# Fitting a minibinder to a strand of CsgC

An arginine near the start of a β-strand gave this site on the *Hymenobacter* curli assembly protein CsgC two handles: a backbone to pair with and a positive charge to complement.

The target sequence: MKRVPLVLAALLAQPGGAFVQVPVPPCQARLELTQHDQLLTVAGHCRSTAPAPAHYRYQLLVTRQSRAGRSQNSQGGEFMLLPNQDLVLSQVRVSALAHDEYQAKLLIFDLQGQIVARDSAGQGTAMH

The starting minibinder, 76 residues long: MTAVDFFRQWLADAERGRAEGVDVEVVSGLRPAEDPSEQEFWAQATYRPADGSVNIVRLEFNPAASRDVLAWIAAQ

Backbone model:
């Protein structure tokens, strides 16, 4: 996959002394999956990498696929993240049964609705 | 754990949320199929605690599991 170092780098060539920087994500999203006995806990984390407080929205989605069907758990809300803060947004607990497939996805949005951070994780494999 | 066990636990969680003062909306239905025995039961609980967050827990059952869950519901 080709990552174009930014069109913003091309904007640095603009006359008038404007500085162009490669966008730095304002925060980092991280999923933490912990299994204890037959229970899988999925926690969503967001850590600030910005020098100022900012408001965000999040969505944590956990899908469990079994022979009997599928379950989906979706959690979301608004939060403020302070500089240097590492915040636990929410947790989802699901039964961790053999042969079930799990997928987790954490999305962080700014208030304009743009995704500013994400993480995903899964357990189990589909075979063809 | 059976499909009925999962559904009962899901219901118990929703009832517990209401007992703790959370606004919980429960809806359910059948996904239609040409053969009625192949209909798929689904259920969705939306939790809206006072802090403004939203938690949605949705279950979808395959046809065999759906028949088991629906039979249990009818026996209640």
């Amino acid at each position: 996959m080709k990552r174009v170092p930014l069109v913003l780098a091309a904007l640095l060539a603009q006359p008038g002394g404007a500085f162009v920087q490669v966008p730095v994500p304002p925060c980092q999203a991280r999923l933490e999956l912990t299994q204890h006995d037959q229970l899988l806990t999925v926690a969503g984390h967001c850590r600030s990498t910005a020098p100022a407080p900012a408001h965000y929205r999040y969505q944590l989605l956990v899908t469990r696929q079994s022979r009997a069907g599928r379950s989906q758990n979706s959690q979301g809300g608004e939060f403020m993240l302070l500089p240097n803060q590492d915040l636990v947004l929410s947790q989802v607990r699901v039964s961790a049964l053999a042969h079930d497939e799990y997928q987790a996805k954490l999305l962080i949005f700014d208030l304009q609705g743009q995704i500013v951070a994400r993480d995903s994780a899964g357990q189990g494999t589909a075979m063809h | 754990m059976t499909a009925v066990d999962f559904f009962r636990q899901w219901l118990a969680d929703a009832e517990r949320g209401r007992a703790e003062g959370v606004d919980v909306e429960v809806v359910s239905g059948l996904r239609p199929a040409e053969d009625p025995s192949e209909q798929e039961f689904w259920a969705q609980a939306t939790y809206r605690p006072a802090d403004g967050s939203v938690n949605i827990v949705r279950l979808e059952f395959n046809p065999a599991a759906s028949r088991d869950v629906l039979a249990w519901i009818a026996a209640q």

All structures here were computed, and each substitution's effect was inferred from those predictions rather than measured.

That arginine was R70. The binder's third strand ran alongside it, with V54, I56, R58 and E60 making backbone hydrogen bonds to the target's G76, S74, Q72 and R70, respectively. E60 also formed a salt bridge with R70. The binder's N62 and A65 met the target loop around A68, while F6, on its first helix, rested against target R64. Each step began from the best design so far, called the parent.

## The paired strand

Step 1 was I56Y/R58E, at two strand positions whose backbones bonded to target S74 and Q72. In the prediction, the pair seemed to hurt binding, and it was dropped. The variant could not be placed reliably on the target, so no contacts explained the loss.

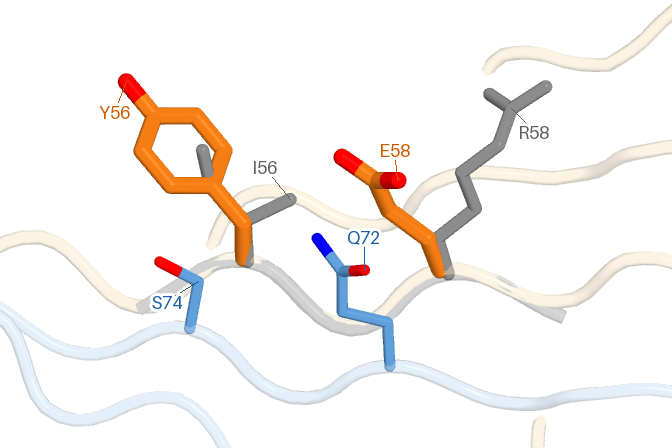
I56Y/R58E near target Q72 and S74, with old side chains in gray, new ones in orange and target residues in blue. The close-ups each come from a single predicted structure, whose polar contacts are dashed; the text counts only contacts that most of the models share.

Step 2, L59F/A65S, changed a strand leucine lying against target S71 and a second-helix alanine touching target A68. The variant's predicted affinity was maintained, and the parent stayed. The larger F59 spread across target G69, R70 and S71, and S65 still met A68. Binder F6 lost target R64, however, perhaps offsetting the added packing.

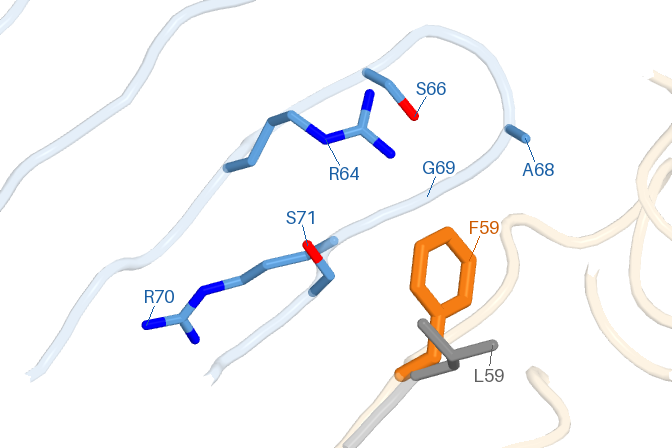
L59F with target R64, S66, A68, G69, R70 and S71.

Step 3, V57L, lengthened a strand residue that only grazed target Q72 and N73. Predicted affinity went up, making this the new parent. L57 packed against N73, and binder F6 gained contact with target G69, R70 and S71. Leucine's extra reach may have helped seat this particular interface, including the ring of F6.

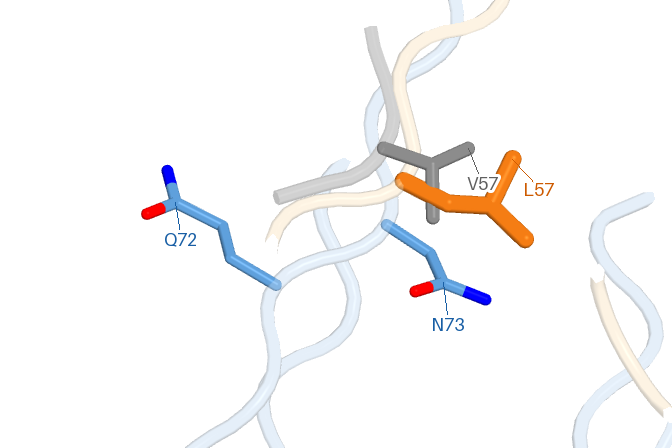
V57L beside target Q72 and N73.

## The first helix and its surroundings

Step 4, A3I, enlarged a first-helix residue that brushed target A68. It was computed to be detrimental to binding and was discarded. I3 did pack on A68, but binder F6 lost target S66, G69 and R70, suggesting that the extra bulk disturbed a more useful fit nearby.

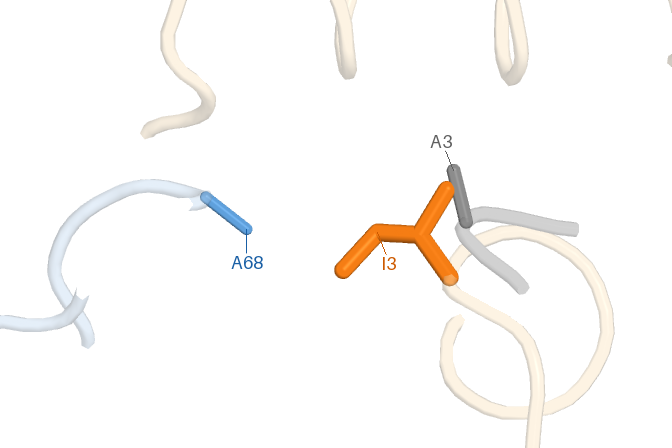
A3I near target A68, with the old binder laid onto the new pose.

Step 5, R8K, swapped positive side chains at a helix position with no lasting target contact. It seemed binding-neutral in the model and was not kept. Lysine stayed clear of the target too, which probably explained the indifference.

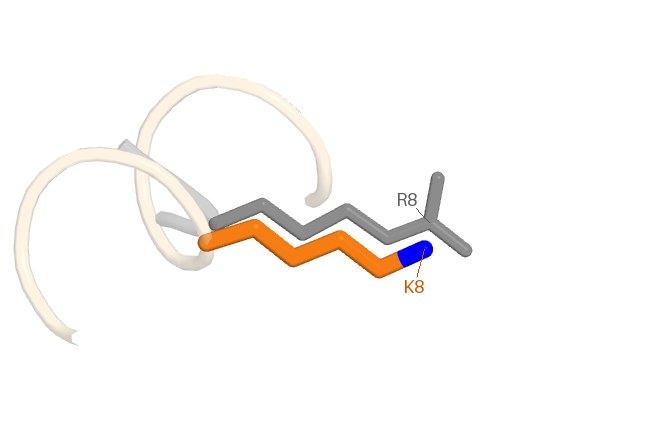
R8K, with no target residue close enough to draw.

Step 6 was Q9R/L57V. The helix residue Q9 had hydrogen-bonded to target R64 and packed against R64 and S95, while L57 lay on target N73. Modelled affinity decreased, so the parent stood. The pose shifted, leaving R9 just brushing S95 and V57 skimming Q72 and N73. Binder F6 traded target S66, G69 and R70 for S95. This step alone could not assign the loss to either substitution.

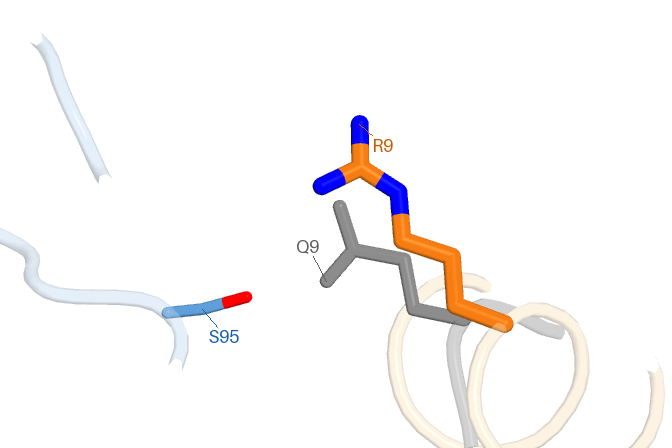
Q9R near target S95, with the old binder laid onto the new pose.

Step 7 made Q9R alone, again replacing the glutamine that touched target R64 and S95. Predicted affinity stayed about the same, and Q9 remained. R9 formed a salt bridge with target D100, bonded to the S95 backbone and packed on S95 and A96, while binder R16 reached the backbone of target R93. Repulsion between R9 and nearby R64 may have cancelled these gains. The result pointed to L57V, alone or in combination, as the problem in step 6.

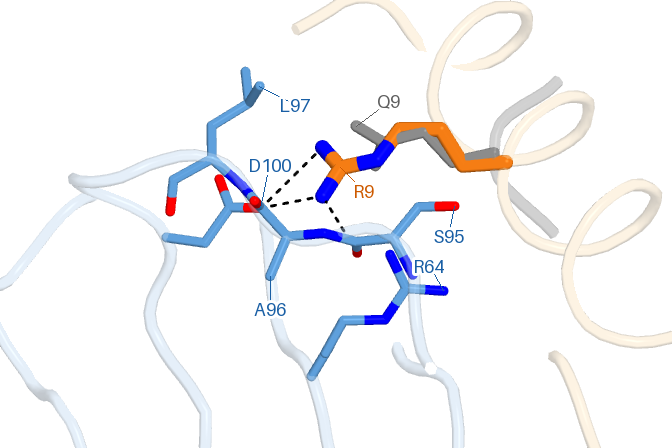
Q9R among target R64, S95, A96, L97 and D100.

Step 8 was D13S/N62M. On the helix, D13 had touched target V94 and hydrogen-bonded to S95; in the loop, N62 had bonded to the backbone of target R67 and A68. The pair was predicted to be detrimental and was set aside. S13 made no steady contact, and binder F6 lost some packing. M62 kept its backbone bond and packing with A68, but lacked asparagine's hydrogen-bonding amide. Either polar loss could have mattered.

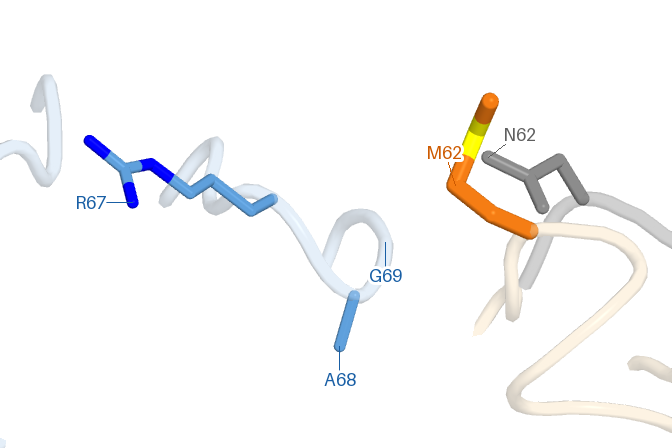
N62M beside target R67, A68 and G69.

Step 9, Q9V, shortened the residue that bonded to target R64 and leaned on S95. It seemed to hurt predicted binding badly and was rejected. V9 scarcely reached either partner, binder F6 lost target S66, and binder D13 lost target V94 and its bond to the S95 backbone. Since glutamine and arginine performed alike, the position probably needed length and a polar tip.

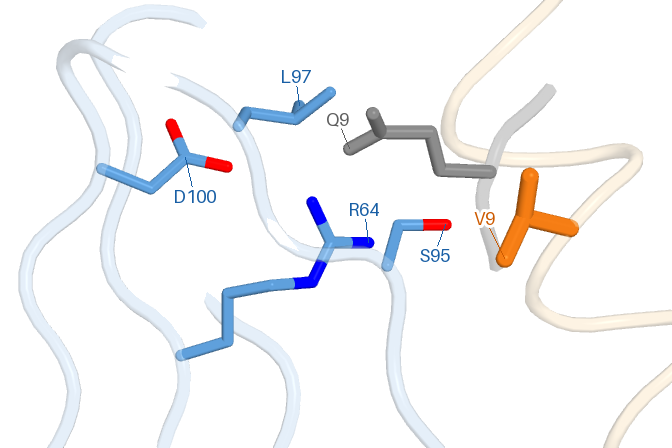
Q9V with target R64, S95, L97 and D100.

## Where helix and strand meet the target

Step 10, L57T, put a small polar residue where leucine had packed on target N73. Computed affinity decreased sharply, and leucine stayed. T57 still touched N73, but binder F6 lost target S66, G69 and R70. Threonine is short and β-branched like valine, and may similarly have failed to support the fit of F6, though the contacts did not explain the size of the drop.

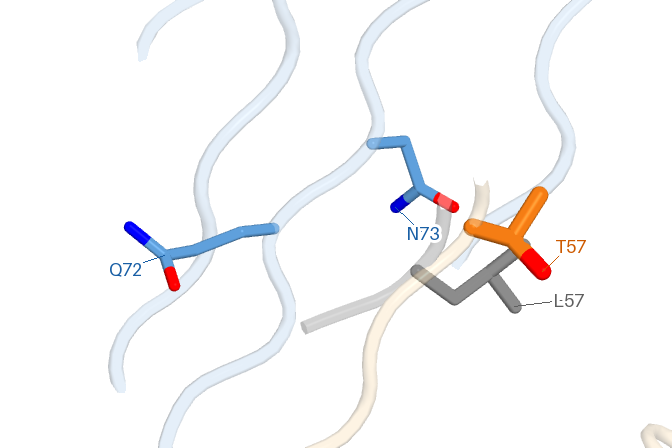
L57T beside target Q72 and N73.

Step 11 was F6E/V54T. The ring of F6 had covered target R64, S66, G69, R70 and S71, and V54 had paired with the backbone of target G76. Predicted affinity rose, and both substitutions entered the parent. In a shifted pose, E6 formed a salt bridge with R64, T54 kept the backbone bond, and binder R58 packed on target Q72. Binder Q9 and D13 gave up some contacts. Charge pairing plausibly outweighed the lost packing, although V54T may also have contributed.

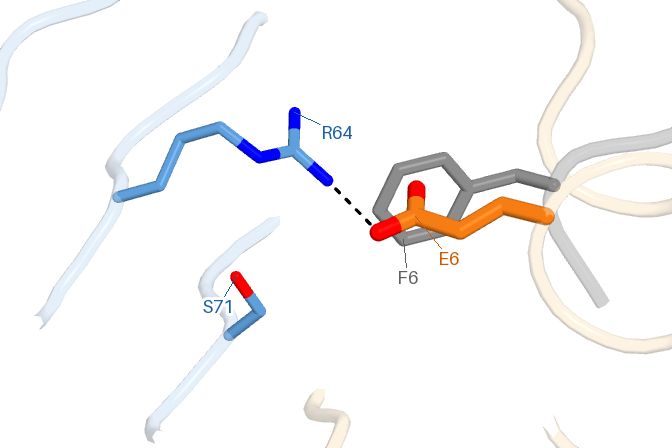
F6E near target R64 and S71, with the old binder laid onto the new pose.

Step 12, E6K/L57D, replaced the glutamate paired with target R64 and the leucine on target N73. The combination was strongly detrimental to modelled binding and went no further. K6 hydrogen-bonded to target S66 and D57 to N73, but K6 brought a positive charge close to R64. That repulsion, the cost of stripping water from aspartate, or both could have outweighed the new bonds.

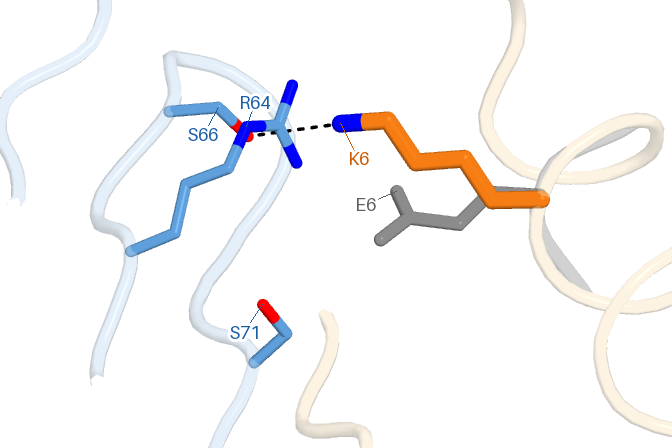
E6K with target R64, S66 and S71.

Step 13, L59Y/A65Y, placed tyrosines at positions that had touched target S71 and A68. The prediction suggested that this hurt binding, so the parent held. Y59 bonded to target S66 and covered G69 through S71, while Y65 bonded to target R67 and packed on R67 and A68. Binder M1 also gained contacts. However, binder E6 ended up near the negative target D100, and R58 lost its packing on target Q72, possible costs of accommodating the rings.

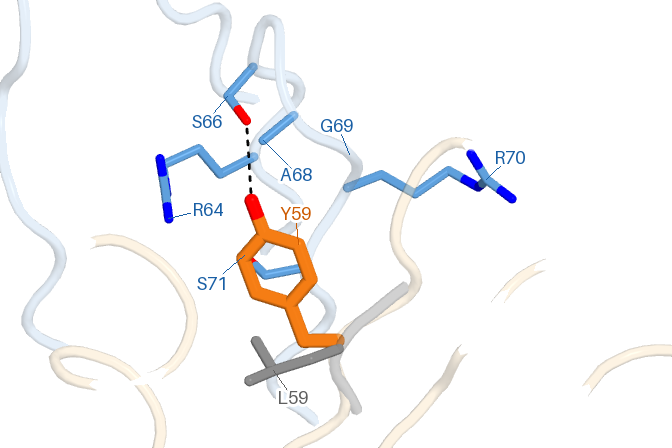
L59Y among target R64, S66, A68, G69, R70 and S71.

Step 14, E6R/I56K, introduced positive charges at the partner of target R64 and at the strand position paired with target S74. Expected affinity fell steeply, and neither was kept. K56 preserved the backbone bond. R6 found a salt bridge with target D100 but sat close to R64, so repulsion was again a likely factor, although I56K was not tested separately.

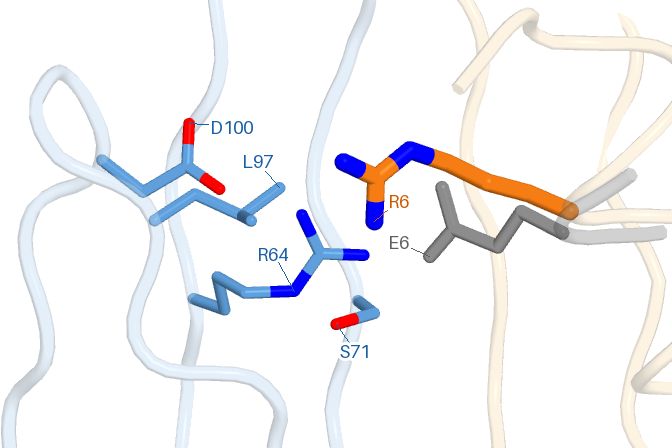
E6R with target R64, S71, L97 and D100.

## The binder's sheet and adjoining loop

Step 15 was S28A/L57V. S28, on the first strand, had no steady contact with the target, whereas L57 packed on target N73. Predicted affinity went up, and this became the parent. A28 remained off the interface, V57 only grazed Q72 and N73, and binder R58 lost its packing on Q72. These contacts did not explain the gain. Leucine's earlier advantage may have depended on F6 and the old pose, or S28A may have compensated.

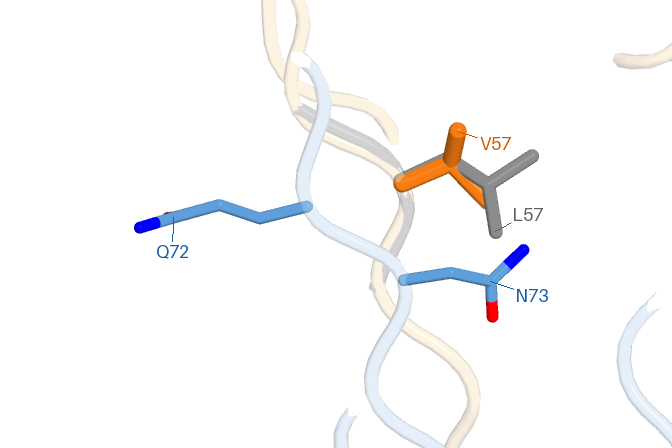
L57V beside target Q72 and N73.

Step 16, R58K/N62D, altered the strand residue paired with target Q72 and the loop residue bonded to target R67 and A68. For predicted binding, it was highly detrimental, and the parent was retained. K58 hardly touched Q72, D62 merely brushed target G69, and binder E60 lost its salt bridge to target R70. Aspartate cannot donate side-chain hydrogen bonds as asparagine does, which may have loosened this end, but R58K could share the blame.

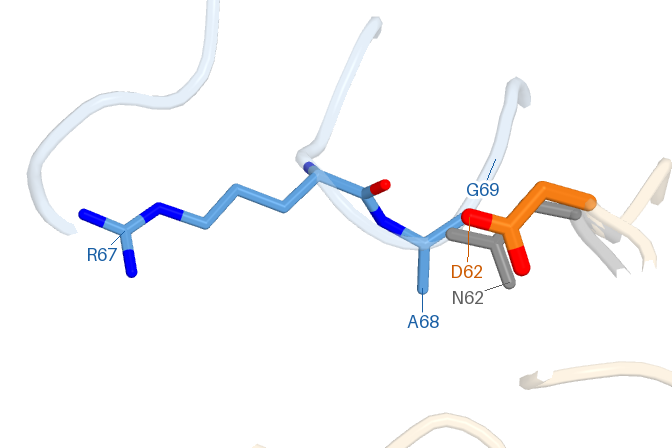
N62D near target R67, A68 and G69.

## Along the helix and strands

Step 17, G17A, added a methyl group at a first-helix position without stable target contact. It appeared binding-neutral in the model and was not carried forward. Alanine generally suits helices better than glycine, but A17 added nothing directly to the interface. Elsewhere, binder R58 regained its packing on target Q72.

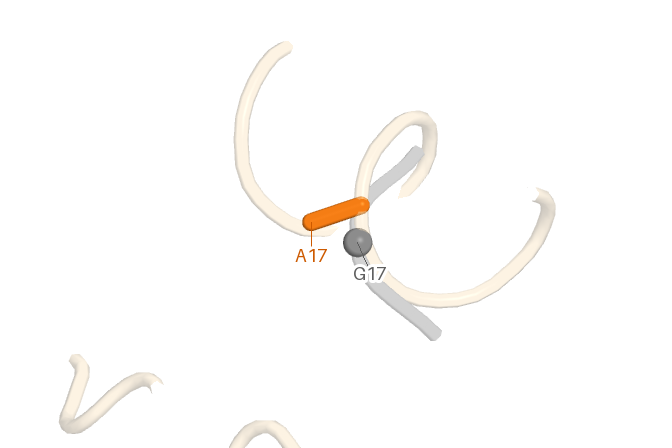
G17A, with no target residue near enough to show.

Step 18, E6Y, changed only the residue salt-bridged to target R64. Computed affinity decreased greatly, so glutamate stayed. Y6 packed on R64 and hydrogen-bonded to both it and target D100. Those neutral contacts apparently could not replace a charge pair, making this the cleanest evidence for glutamate's value.

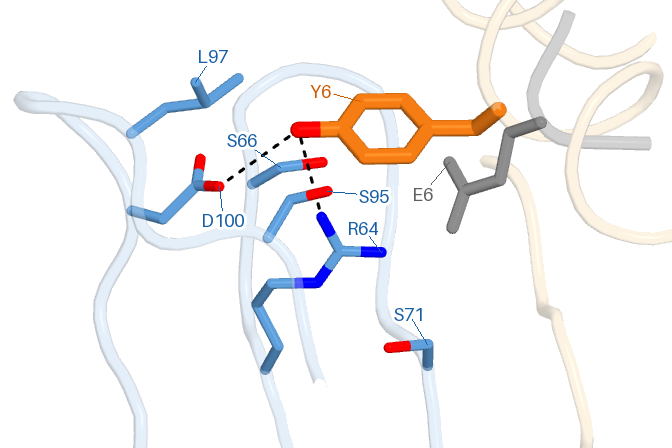
E6Y among target R64, S66, S71, S95, L97 and D100.

Step 19, D23E/I56T, changed a first-strand residue with no regular target contact and the residue paired with target S74. Predicted affinity stayed about level, leaving the parent unchanged. E23 gained no contact, and T56 kept the backbone bond, probably because threonine, β-branched like isoleucine, sits comfortably in a strand.

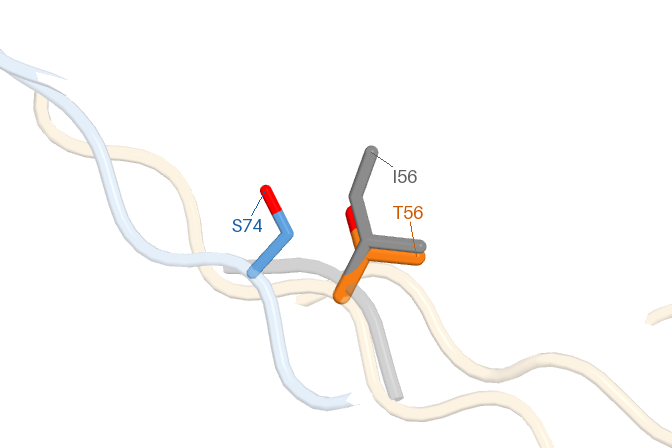
I56T beside target S74.

## What this target wants from a binder

The best design came from step 15 and was predicted to bind far better than the start, with a confidently modelled interface. It carried F6E/S28A/V54T, position 57 having returned to valine.

Its sequence: MTAVDEFRQWLADAERGRAEGVDVEVVAGLRPAEDPSEQEFWAQATYRPADGSTNIVRLEFNPAASRDVLAWIAAQ

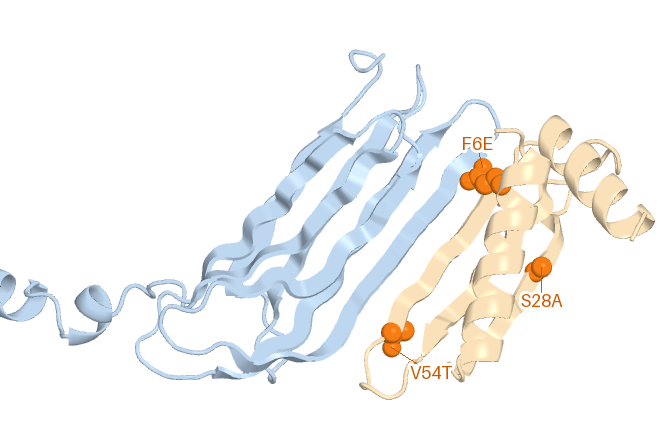
The final complex, with the target in pale blue, the binder in pale orange and side chains that differ from the start as orange spheres.

The predictions favored a binder strand whose positions 54, 56, 58 and 60 paired with the backbone of target G76, S74, Q72 and R70. β-branched residues suited 54 and 56, while N55 and L59 packed on target Q75 and S71. Glutamates at 6 and 60 answered target R64 and R70, and asparagine at 62, with a small residue at 65, fitted the target loop around A68.

Other preferences may have depended on context. With F6 present, the predictions favored a long polar residue at 9 and leucine at 57, yet valine served at 57 in the best design.

The predictions disfavored tyrosine at 6 and, with F6 present, isoleucine at 3, valine at 9 and threonine at 57. They also disfavored a positive charge at 6, aspartate at 57, tyrosines at 59 and 65, and replacing R58 or N62, though those warnings came only from paired substitutions. Overall, matched charges and intact backbone pairing were better guides to predicted binding than added contacts.